# A helical minibinder against an enterobacterial minor fimbrial subunit

The target is a minor fimbrial subunit from Enterobacterales.

Target sequence: MYKNSLSAALLAFALAITSTSSQADSVVDFDGTLVEDPCTLAVGDQGENIVADFGTIIDKYLYTNGRSSQQSFTILLQDCDTSLGKTVSFIFRGVEDSDQPGLLALDATSGATGVAVAITNADGTPLPLNEASELANLNDGDNQISFQAFVQASSTAITNNAITLGEFSATATFEMEYE

Starting binder, 94 residues: GGFTEAEKKRMERMMENFIEDIKMIKDVMKDYKKKEDEGDFDEEDEKDMEDLELELAKIVENYLKQMMQMAKKNGDPEFVKLMIAKFYAALLLI

Backbone model:
């Protein structure tokens, strides 16, 4: 029954914890992936978990303009050492919207439909998912790298008057490439 | 120092985006102003207009933050002054 499945899941979780700790006597492949990065990504909402807040979006604004205004966000890289790398670019990963290739789909729990999230470089140049951003020059110490995002309605949703308003969220991860 | 040519081009594109956002919100506000002038302006329209004014403030704040970040990075005070002047000229068109 459901209670037996929950107890089994808890036991499996406990066994997995002990298994990983008892099997952690060797370094497998992480020496290659743990290569010293030029910078340390800030923890929390300045690095690991970036939040862009679009506030209230008026449907007439989307129908008139096709998109919301832009909201900037920054990623804080700490303790950068330019002897290890002089530039950085970002690649954003996530679920692509089915109607708008390259744009970030809303999370499945969102109430809004007919829209997706566009990400751009700081200057507004489009930055599709899975493509590298413009290079940013690094200085020694802390660096803030800026991007922008906006909500874009699909042309289909606009033509069919099919934008549904509601609360929404979208989730992306990102990777950094140093040079 | 100063800014590289690539940095200047990015700043110019940022200004173009700011101007576009200003034009976009002015277009929507014009529709509401027309409704107000015609006496067809209800409570929902008032709320929408309040939200648009907050959005305009966010647009201005967004651009100012970006300009401040660029000024801190590699100061070229004459180029920054030019960008600020263009920013204010755009606001005067509202």
């Amino acid at each position: 029954m459901y209670k037996n499945s929950l107890s089994a899941a808890l036991l499996a979780f406990a066994l997995a914890i002990t298994s990983t700790s008892s099997q952690a006597d060797s370094v497998v492949d992480f020496d290659g992936t743990l290569v010293e990065d030029p910078c340390t990504l800030a923890v929390g909402d300045q690095g690991e978990n970036i939040v862009a807040d679009f506030g209230t979006i008026i449907d007439k604004y989307l129908y008139t303009n096709g998109r919301s205004s832009q909201q900037s966000f920054t990623i804080l890289l700490q303790d950068c050492d330019t002897s290890l790398g002089k530039t950085v670019s970002f690649i954003f990963r996530g679920v692509e919207d089915s109607d708008q290739p390259g744009l970030l789909a809303l999370d499945a729990t969102s109430g809004a439909t007919g829209v997706a999230v566009a990400i751009t470089n700081a200057d507004g140049t489009p930055l599709p998912l899975n493509e590298a951003s413009e290079l940013a020059n690094l200085n020694d110490g802390d660096n803030q790298i800026s991007f922008q995002a906006f909500v874009q309605a699909s042309s289909t949703a606009i033509t069919n008057n099919a934008i549904t308003l509601g609360e929404f969220s979208a989730t992306a991860t990102f990777e950094m490439e140093y040079e | 120092g100063g800014f590289t040519e690539a940095e200047k081009k990015r700043m110019e594109r940022m200004m173009e985006n700011f101007i576009e956002d200003i034009k976009m919100i002015k277009d929507v506000m014009k529709d509401y102003k027309k409704k107000e002038d015609e006496g067809d302006f209800d409570e929902e329209d008032e709320k929408d207009m309040e939200d648009l004014e907050l959005e305009l403030a966010k647009i201005v704040e967004n651009y100012l933050k970006q300009m401040m970040q660029m000024a801190k990075k590699n100061g070229d005070p004459e180029f920054v002054k030019l960008m600020i002047a263009k920013f204010y000229a755009a606001l005067l068109l509202i």

The binder lays its first two helices across the target. Helix 1 runs from the target's Asp123 loop, past its Arg67–Gln70 loop, to the helix carrying Lys60 and Tyr61. Helix 2 covers target Ile58 and reaches strand residues Ser72, Ser146 and Gln148.

All structures and binding effects here are computer predictions, not measurements. Each variant is compared with the reference, the best design so far. Residues belong to the binder unless assigned to the target.

## p.Asn17Val

Asn17, in helix 1, grazes target Gln70, Asp123, Gly124 and Gln148. With valine, computed binding goes up, and this variant becomes the reference.

Val17 itself makes little contact, but Asp21 now packs against target Gln70 and Glu55 hydrogen-bonds to target Gln71, while Glu20 loses its salt bridge to target Arg67. A small nonpolar side chain may let the helices settle better.

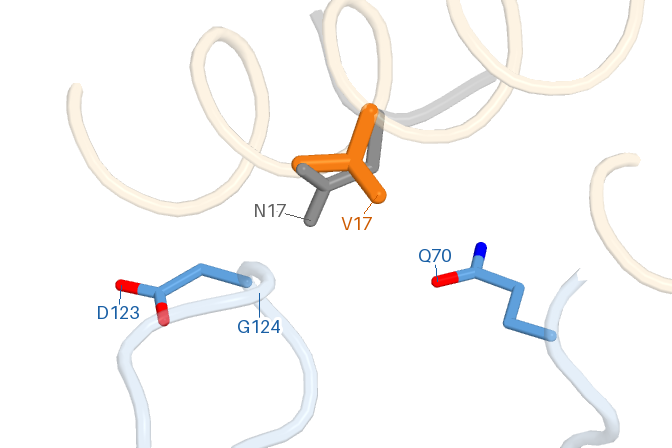
p.Asn17Val near target Gln70, Asp123 and Gly124, with the old side chain gray (overlaid on the new pose), the new one orange and target residues blue. Here and below, any dashes link polar atoms that lie close in one sampled model; only those that persist from model to model count as bonds in the text.

## p.Leu91Lys and p.Leu92Gln

Neither of these helix 3 leucines has lasting contact with the target. Replacing both is predicted to diminish binding.

The new residues also stay clear, yet the binder shifts and Leu52 leaves target Tyr61. The effect is presumably indirect, perhaps through the binder's own packing.

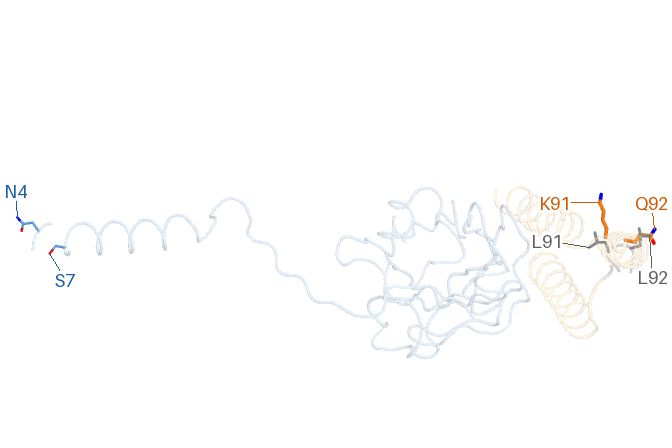
p.Leu91Lys and p.Leu92Gln, with target Asn4 and Ser7.

## p.Asp51His, p.Leu52Gly and p.Asn62His

In helix 2, Leu52 rests on target Ile58 and Tyr61, Asp51 brushes target Thr56, and Asn62 lightly touches target Gln71 and Ser72. Computed binding goes down sharply.

No reliable pose emerges. Glycine removes a hydrophobic side chain and tends to weaken helices, making it a plausible cause, though the histidines may contribute.

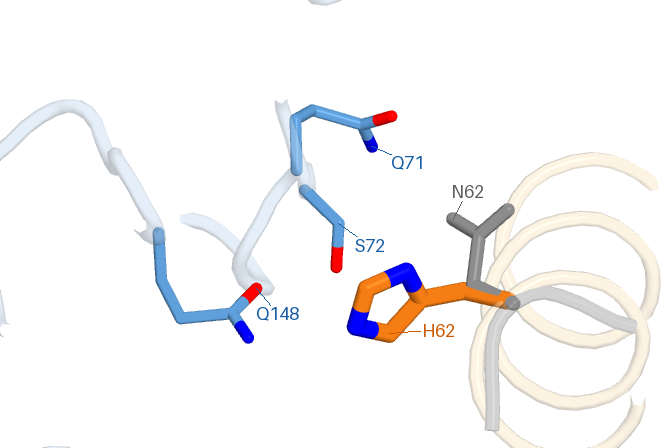
p.Asn62His overlaid on the reference pose, near target Gln71, Ser72 and Gln148.

## p.Met24Tyr and p.Val60Trp

Met24, in helix 1, lies against target Tyr61, Asn65 and Arg67, while Val60, in helix 2, is off the interface. The pair is predicted to be very harmful.

Tyr24 keeps the first two partners but loses target Arg67, and Trp60 finds none. A rigid ring may fit less well than flexible methionine, or tryptophan may crowd the binder's fold.

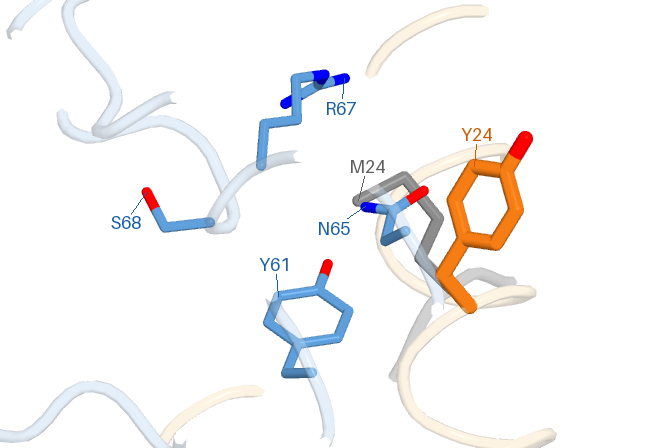
p.Met24Tyr beside target Tyr61, Asn65, Arg67 and Ser68.

## p.Asp21Phe, p.Leu52Phe and p.Glu55Arg

Asp21 forms a salt bridge with target Arg67 and a hydrogen bond to the target's Gln70 backbone. Leu52 covers target Ile58 and Tyr61, and Glu55 hydrogen-bonds to target Ser69 and Gln71. These mutations are predicted to diminish binding greatly.

The binder cannot be placed with confidence. Losing two carboxylates and adding bulk probably disrupts the polar center of the interface.

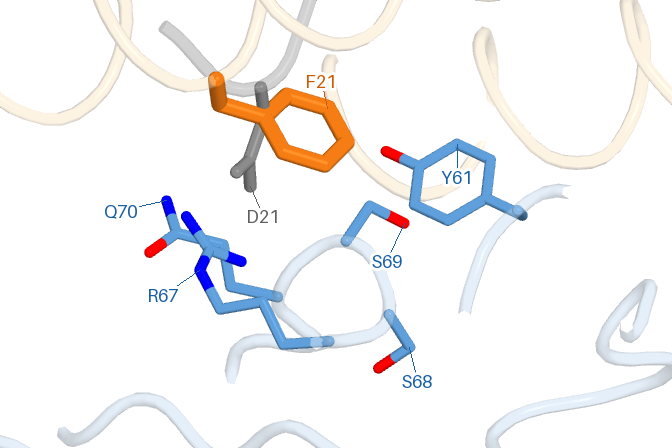
p.Asp21Phe overlaid on the reference pose, among target Tyr61 and Arg67 through Gln70.

## p.Met14Trp, p.Asn62Thr and p.Lys73Tyr

Met14, in helix 1, packs against target Ala122 and Asp123. Asn62 skims the target's Gln71 and Ser72, and Lys73, in helix 2, reaches target Asn137 and Asn139. Computed binding goes down steeply.

The pose becomes uncertain. Tryptophan may be too large beside the target loop, but its effect cannot be separated from the others.

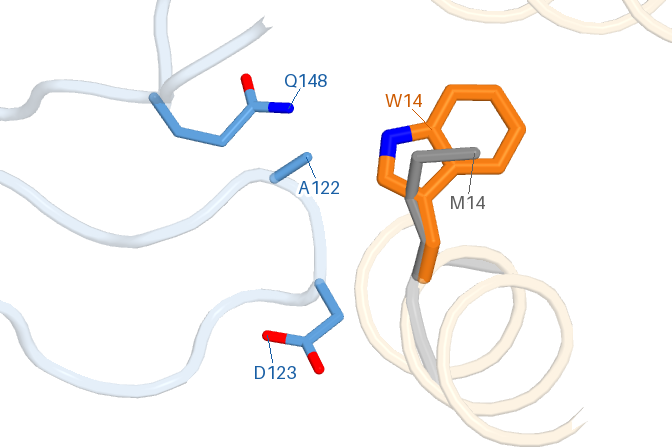
p.Met14Trp overlaid on the reference pose, near target Ala122, Asp123 and Gln148.

## p.Arg10Lys and p.Tyr32Phe

At opposite ends of helix 1, Arg10 leans on target Asp123 and Tyr32 grazes target Ile58 and Lys60. These conservative mutations are predicted to be harmful.

Phe32 packs against target Lys60, but Lys10 only brushes target Asp123, and Met14 loses that partner. Arginine's broad charged group may hold this acidic loop better.

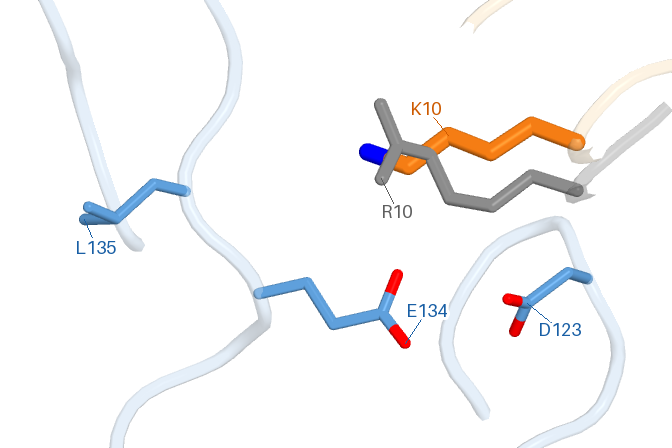
p.Arg10Lys near target Asp123, Glu134 and Leu135.

## p.Glu53Trp and p.Lys58Ser

In helix 2, Glu53 has no regular partner on the target, and Lys58 just reaches target Gln71. Computed binding goes down.

Trp53 stays off the interface. Ser58 hydrogen-bonds to target Gln71, but Glu55 stops doing so and Gln66 loses its bond to target Ser72. The new bond apparently does not offset the losses.

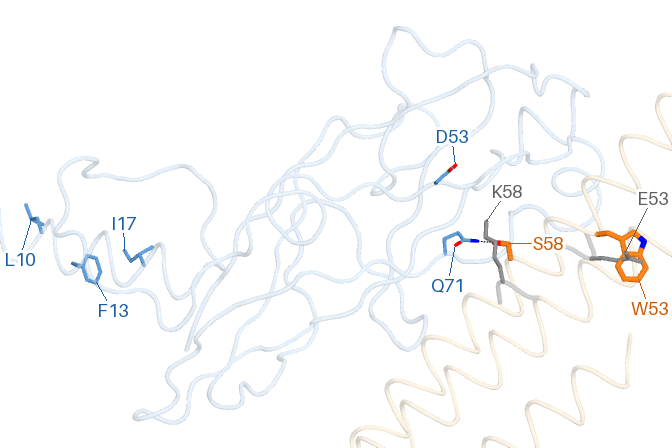
p.Glu53Trp and p.Lys58Ser, with target Leu10, Phe13, Ile17, Asp53 and Gln71.

## p.Arg10Pro and p.Asp48Glu

Arg10 lies against target Asp123, and Asp48, in helix 2, against target Ile58. The variant is predicted to be severely harmful.

Both contacts fade, the binder moves, and Leu52 parts from target Tyr61. Proline lacks a backbone amide hydrogen and may distort helix 1, although the longer glutamate could share responsibility.

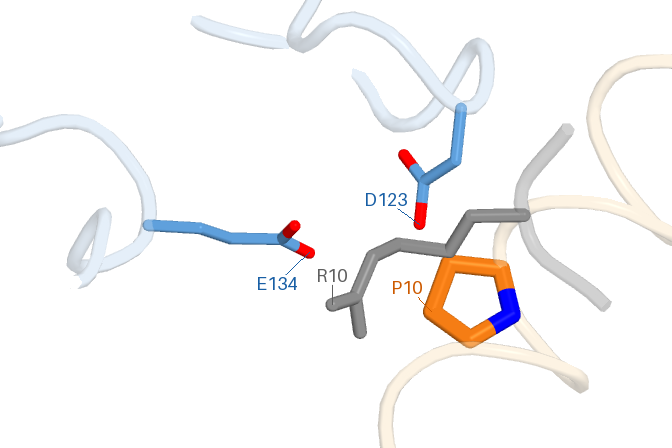
p.Arg10Pro near target Asp123 and Glu134.

## p.Lys58Met

Lys58 makes only glancing contact with target Gln71. Methionine here is predicted to diminish binding.

Met58 does not engage the target, and Glu55 loses its bond to target Gln71 and its packing on target Ser69. Lysine, one helical turn away, may help orient that glutamate.

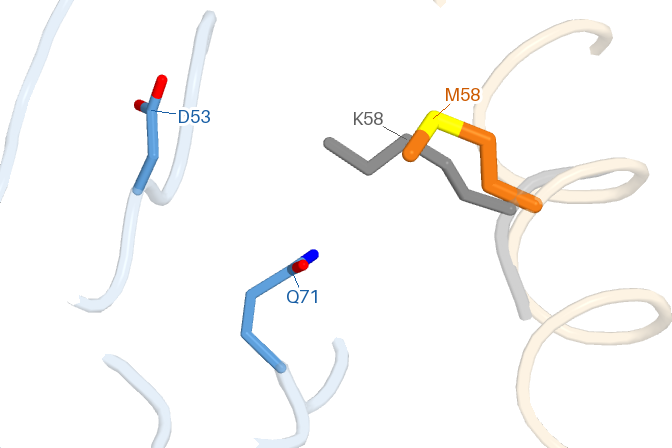
p.Lys58Met with target Asp53 and Gln71.

## p.Met14Thr and p.Gln66Leu

Met14 sits on target Ala122 and Asp123, while Gln66, in helix 2, hydrogen-bonds to target Ser72. The pair is predicted to boost binding and joins p.Asn17Val in the reference.

Thr14 touches its loop lightly, Leu66 packs against target Ser72 and Gln148, and Glu20 regains target Arg67. Leucine's packing may outweigh an exposed hydrogen bond, but neither mutation is tested alone.

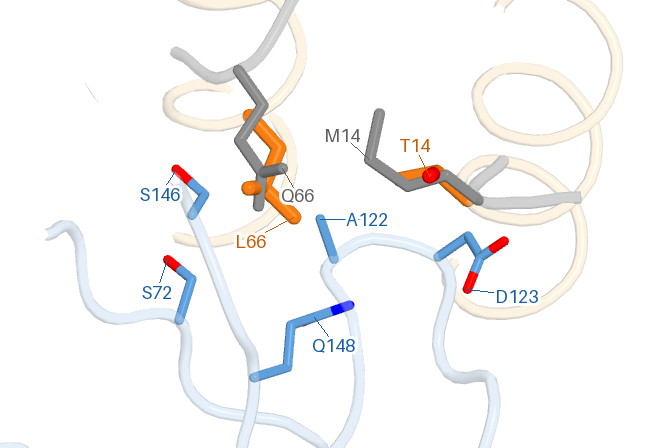
p.Gln66Leu and p.Met14Thr, with target Ser72, Ala122, Asp123, Ser146 and Gln148.

## p.Asp51Ile, p.Glu55Gln and p.Lys58Met

Asp51 now rests on target Ile58, Glu55 hydrogen-bonds to target Ser69, and Lys58 skims target Phe54 and Gly55. Computed binding goes up, and all three mutations enter the reference.

Ile51 covers target Thr56 and Ile58, Gln55 keeps the serine bond, and Phe18 gains target Gln148. Isoleucine plausibly suits this nonpolar patch better than a carboxylate. Met58, unfavorable alone earlier, still hardly touches the target. It may be tolerated because neutral Gln55 needs no charged neighbor.

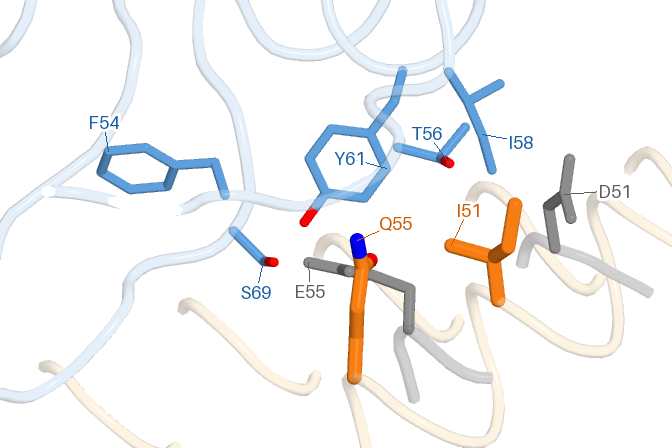
p.Glu55Gln and p.Asp51Ile, with target Phe54, Thr56, Ile58, Tyr61 and Ser69.

## p.Ile25Val

Ile25, in helix 1, packs against target Tyr61 and Ser69. Shortening it is predicted to be harmless but brings no gain, so the reference stays.

Val25 keeps the tyrosine and gives up the serine, suggesting that the aromatic contact matters more.

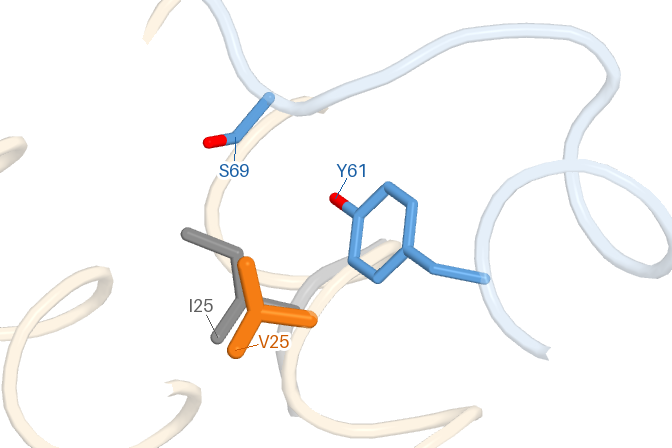
p.Ile25Val beside target Tyr61 and Ser69.

## p.Tyr32Gln and p.Ile59His

Tyr32 now lies along target Lys60, and Ile59, in helix 2, grazes target Gln70. Computed binding goes down.

Gln32 hydrogen-bonds to target Lys60 and His59 packs against target Gln70. However, Asp31 loses its salt bridge to that lysine, Lys35 brings a like charge near it, and Val28 leaves target Thr64. This rearrangement may cost more than the new contacts supply.

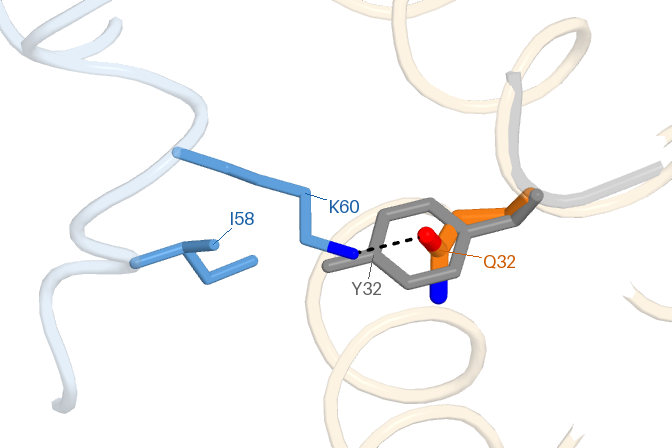
p.Tyr32Gln near target Ile58 and Lys60.

## p.Arg13Glu, p.Tyr32Arg and p.Leu52Lys

Arg13, in helix 1, contacts target Asp123. Tyr32 contacts target Lys60, and Leu52 covers target Ile58 and Tyr61. The combination is predicted to be highly harmful.

No dependable pose remains. Each mutation is a plausible cause: two put like charges together, and the third places a charge on a hydrophobic patch.

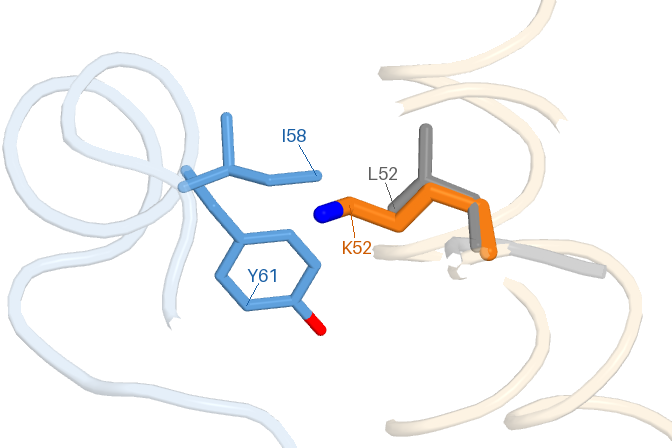
p.Leu52Lys overlaid on the reference pose, against target Ile58 and Tyr61.

## p.Asp21Phe

Asp21 still pairs with target Arg67, packs against target Ser69 and Gln70, and bonds to the latter's backbone. With phenylalanine, computed binding goes down drastically.

This mutation alone leaves the binder without a credible pose. The bulky ring can supply neither salt bridge nor hydrogen bond, which suggests that Asp21 anchors the interface.

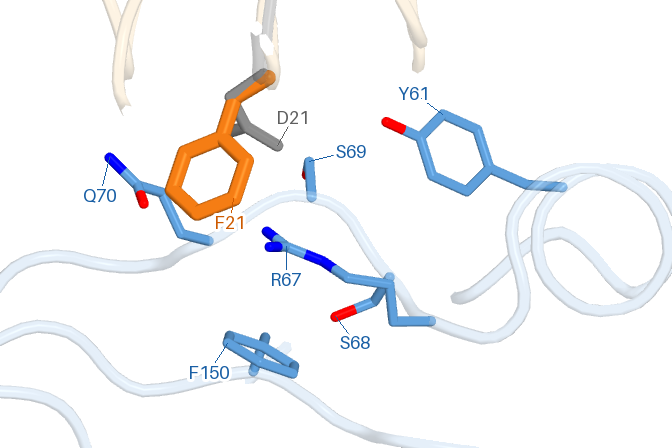
p.Asp21Phe overlaid on the reference pose, with target Tyr61, Arg67 through Gln70, and Phe150.

## p.Tyr88Lys and p.Leu92Ala

Tyr88 and Leu92, in helix 3, lie away from the interface. Computed binding is essentially unchanged, and the reference is retained.

Neither replacement reaches the target, which probably explains the tolerance.

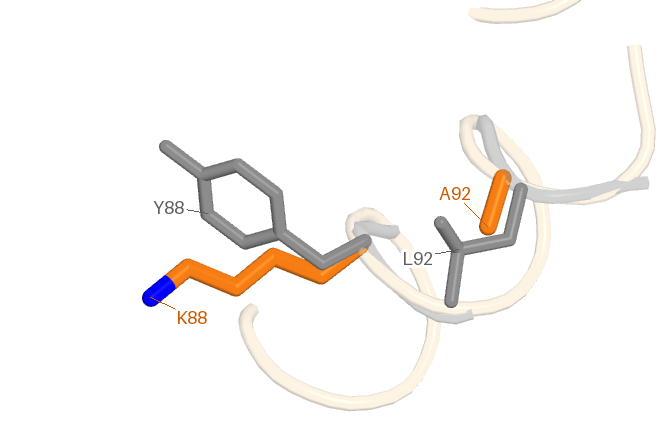
p.Tyr88Lys and p.Leu92Ala, with the old binder overlaid on the new pose and no target residue close enough to draw.

## p.Ile59Tyr, p.Asn62Leu and p.Gln69Asn

Along helix 2, Ile59 brushes target Gln70, Asn62 packs against target Ser72, and Gln69 touches target Gln144 and hydrogen-bonds to target Ser146. The variant is predicted to diminish binding severely.

Its placement is unresolved. Tyrosine may crowd the loop, leucine may suit the polar strand poorly, and asparagine may fall short of target Ser146.

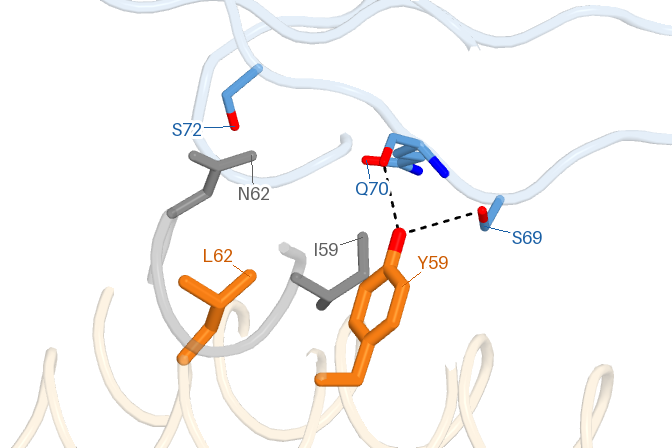
p.Ile59Tyr and p.Asn62Leu, with target Ser69, Gln70 and Ser72.

## The final design

The best design carries p.Met14Thr, p.Asn17Val, p.Asp51Ile, p.Glu55Gln, p.Lys58Met and p.Gln66Leu. Its interface is confidently modelled, and its predicted binding is far above that of the starting design.

Final sequence: GGFTEAEKKRMERTMEVFIEDIKMIKDVMKDYKKKEDEGDFDEEDEKDMEILELQLAMIVENYLKLMMQMAKKNGDPEFVKLMIAKFYAALLLI

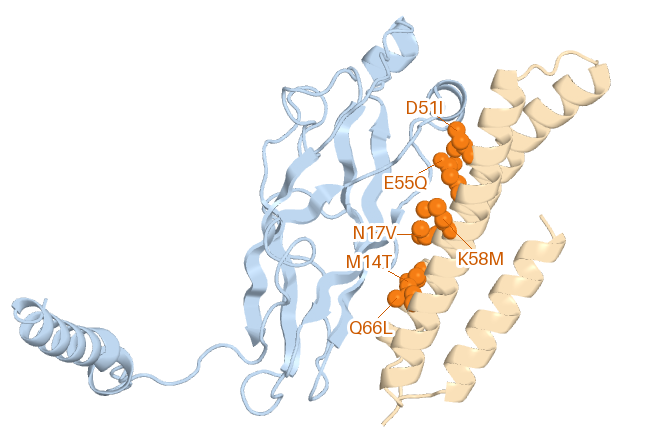
The final complex, with the target pale blue, the binder pale orange and side chains that differ from the start as orange spheres.

## What the target wants

The predictions favor a polar anchor flanked by hydrophobic packing. The anchor is Asp21, facing target Arg67 and the Gln70 backbone. Beside it, Met24, Val28, Leu52 and isoleucine or valine at 25 surround target Tyr61, while Ile51 and Leu52 cover target Ile58.

Near the target's Asp123 loop, the favored designs have small side chains at 14 and 17 and arginines at 10 and 13. They meet target Lys60 with Asp31 and Tyr32, and use glutamines at 55 and 69 to bond to target Ser69 and Ser146. Asn62 and Leu66 accompany them, though many of these preferences rest on combined mutations.

The predictions argue most directly against phenylalanine at 21. They also caution against glycine or proline within the contact helices, added bulk at 14, 24 or 59, charge at 52, and like charges facing target Lys60 or Asp123.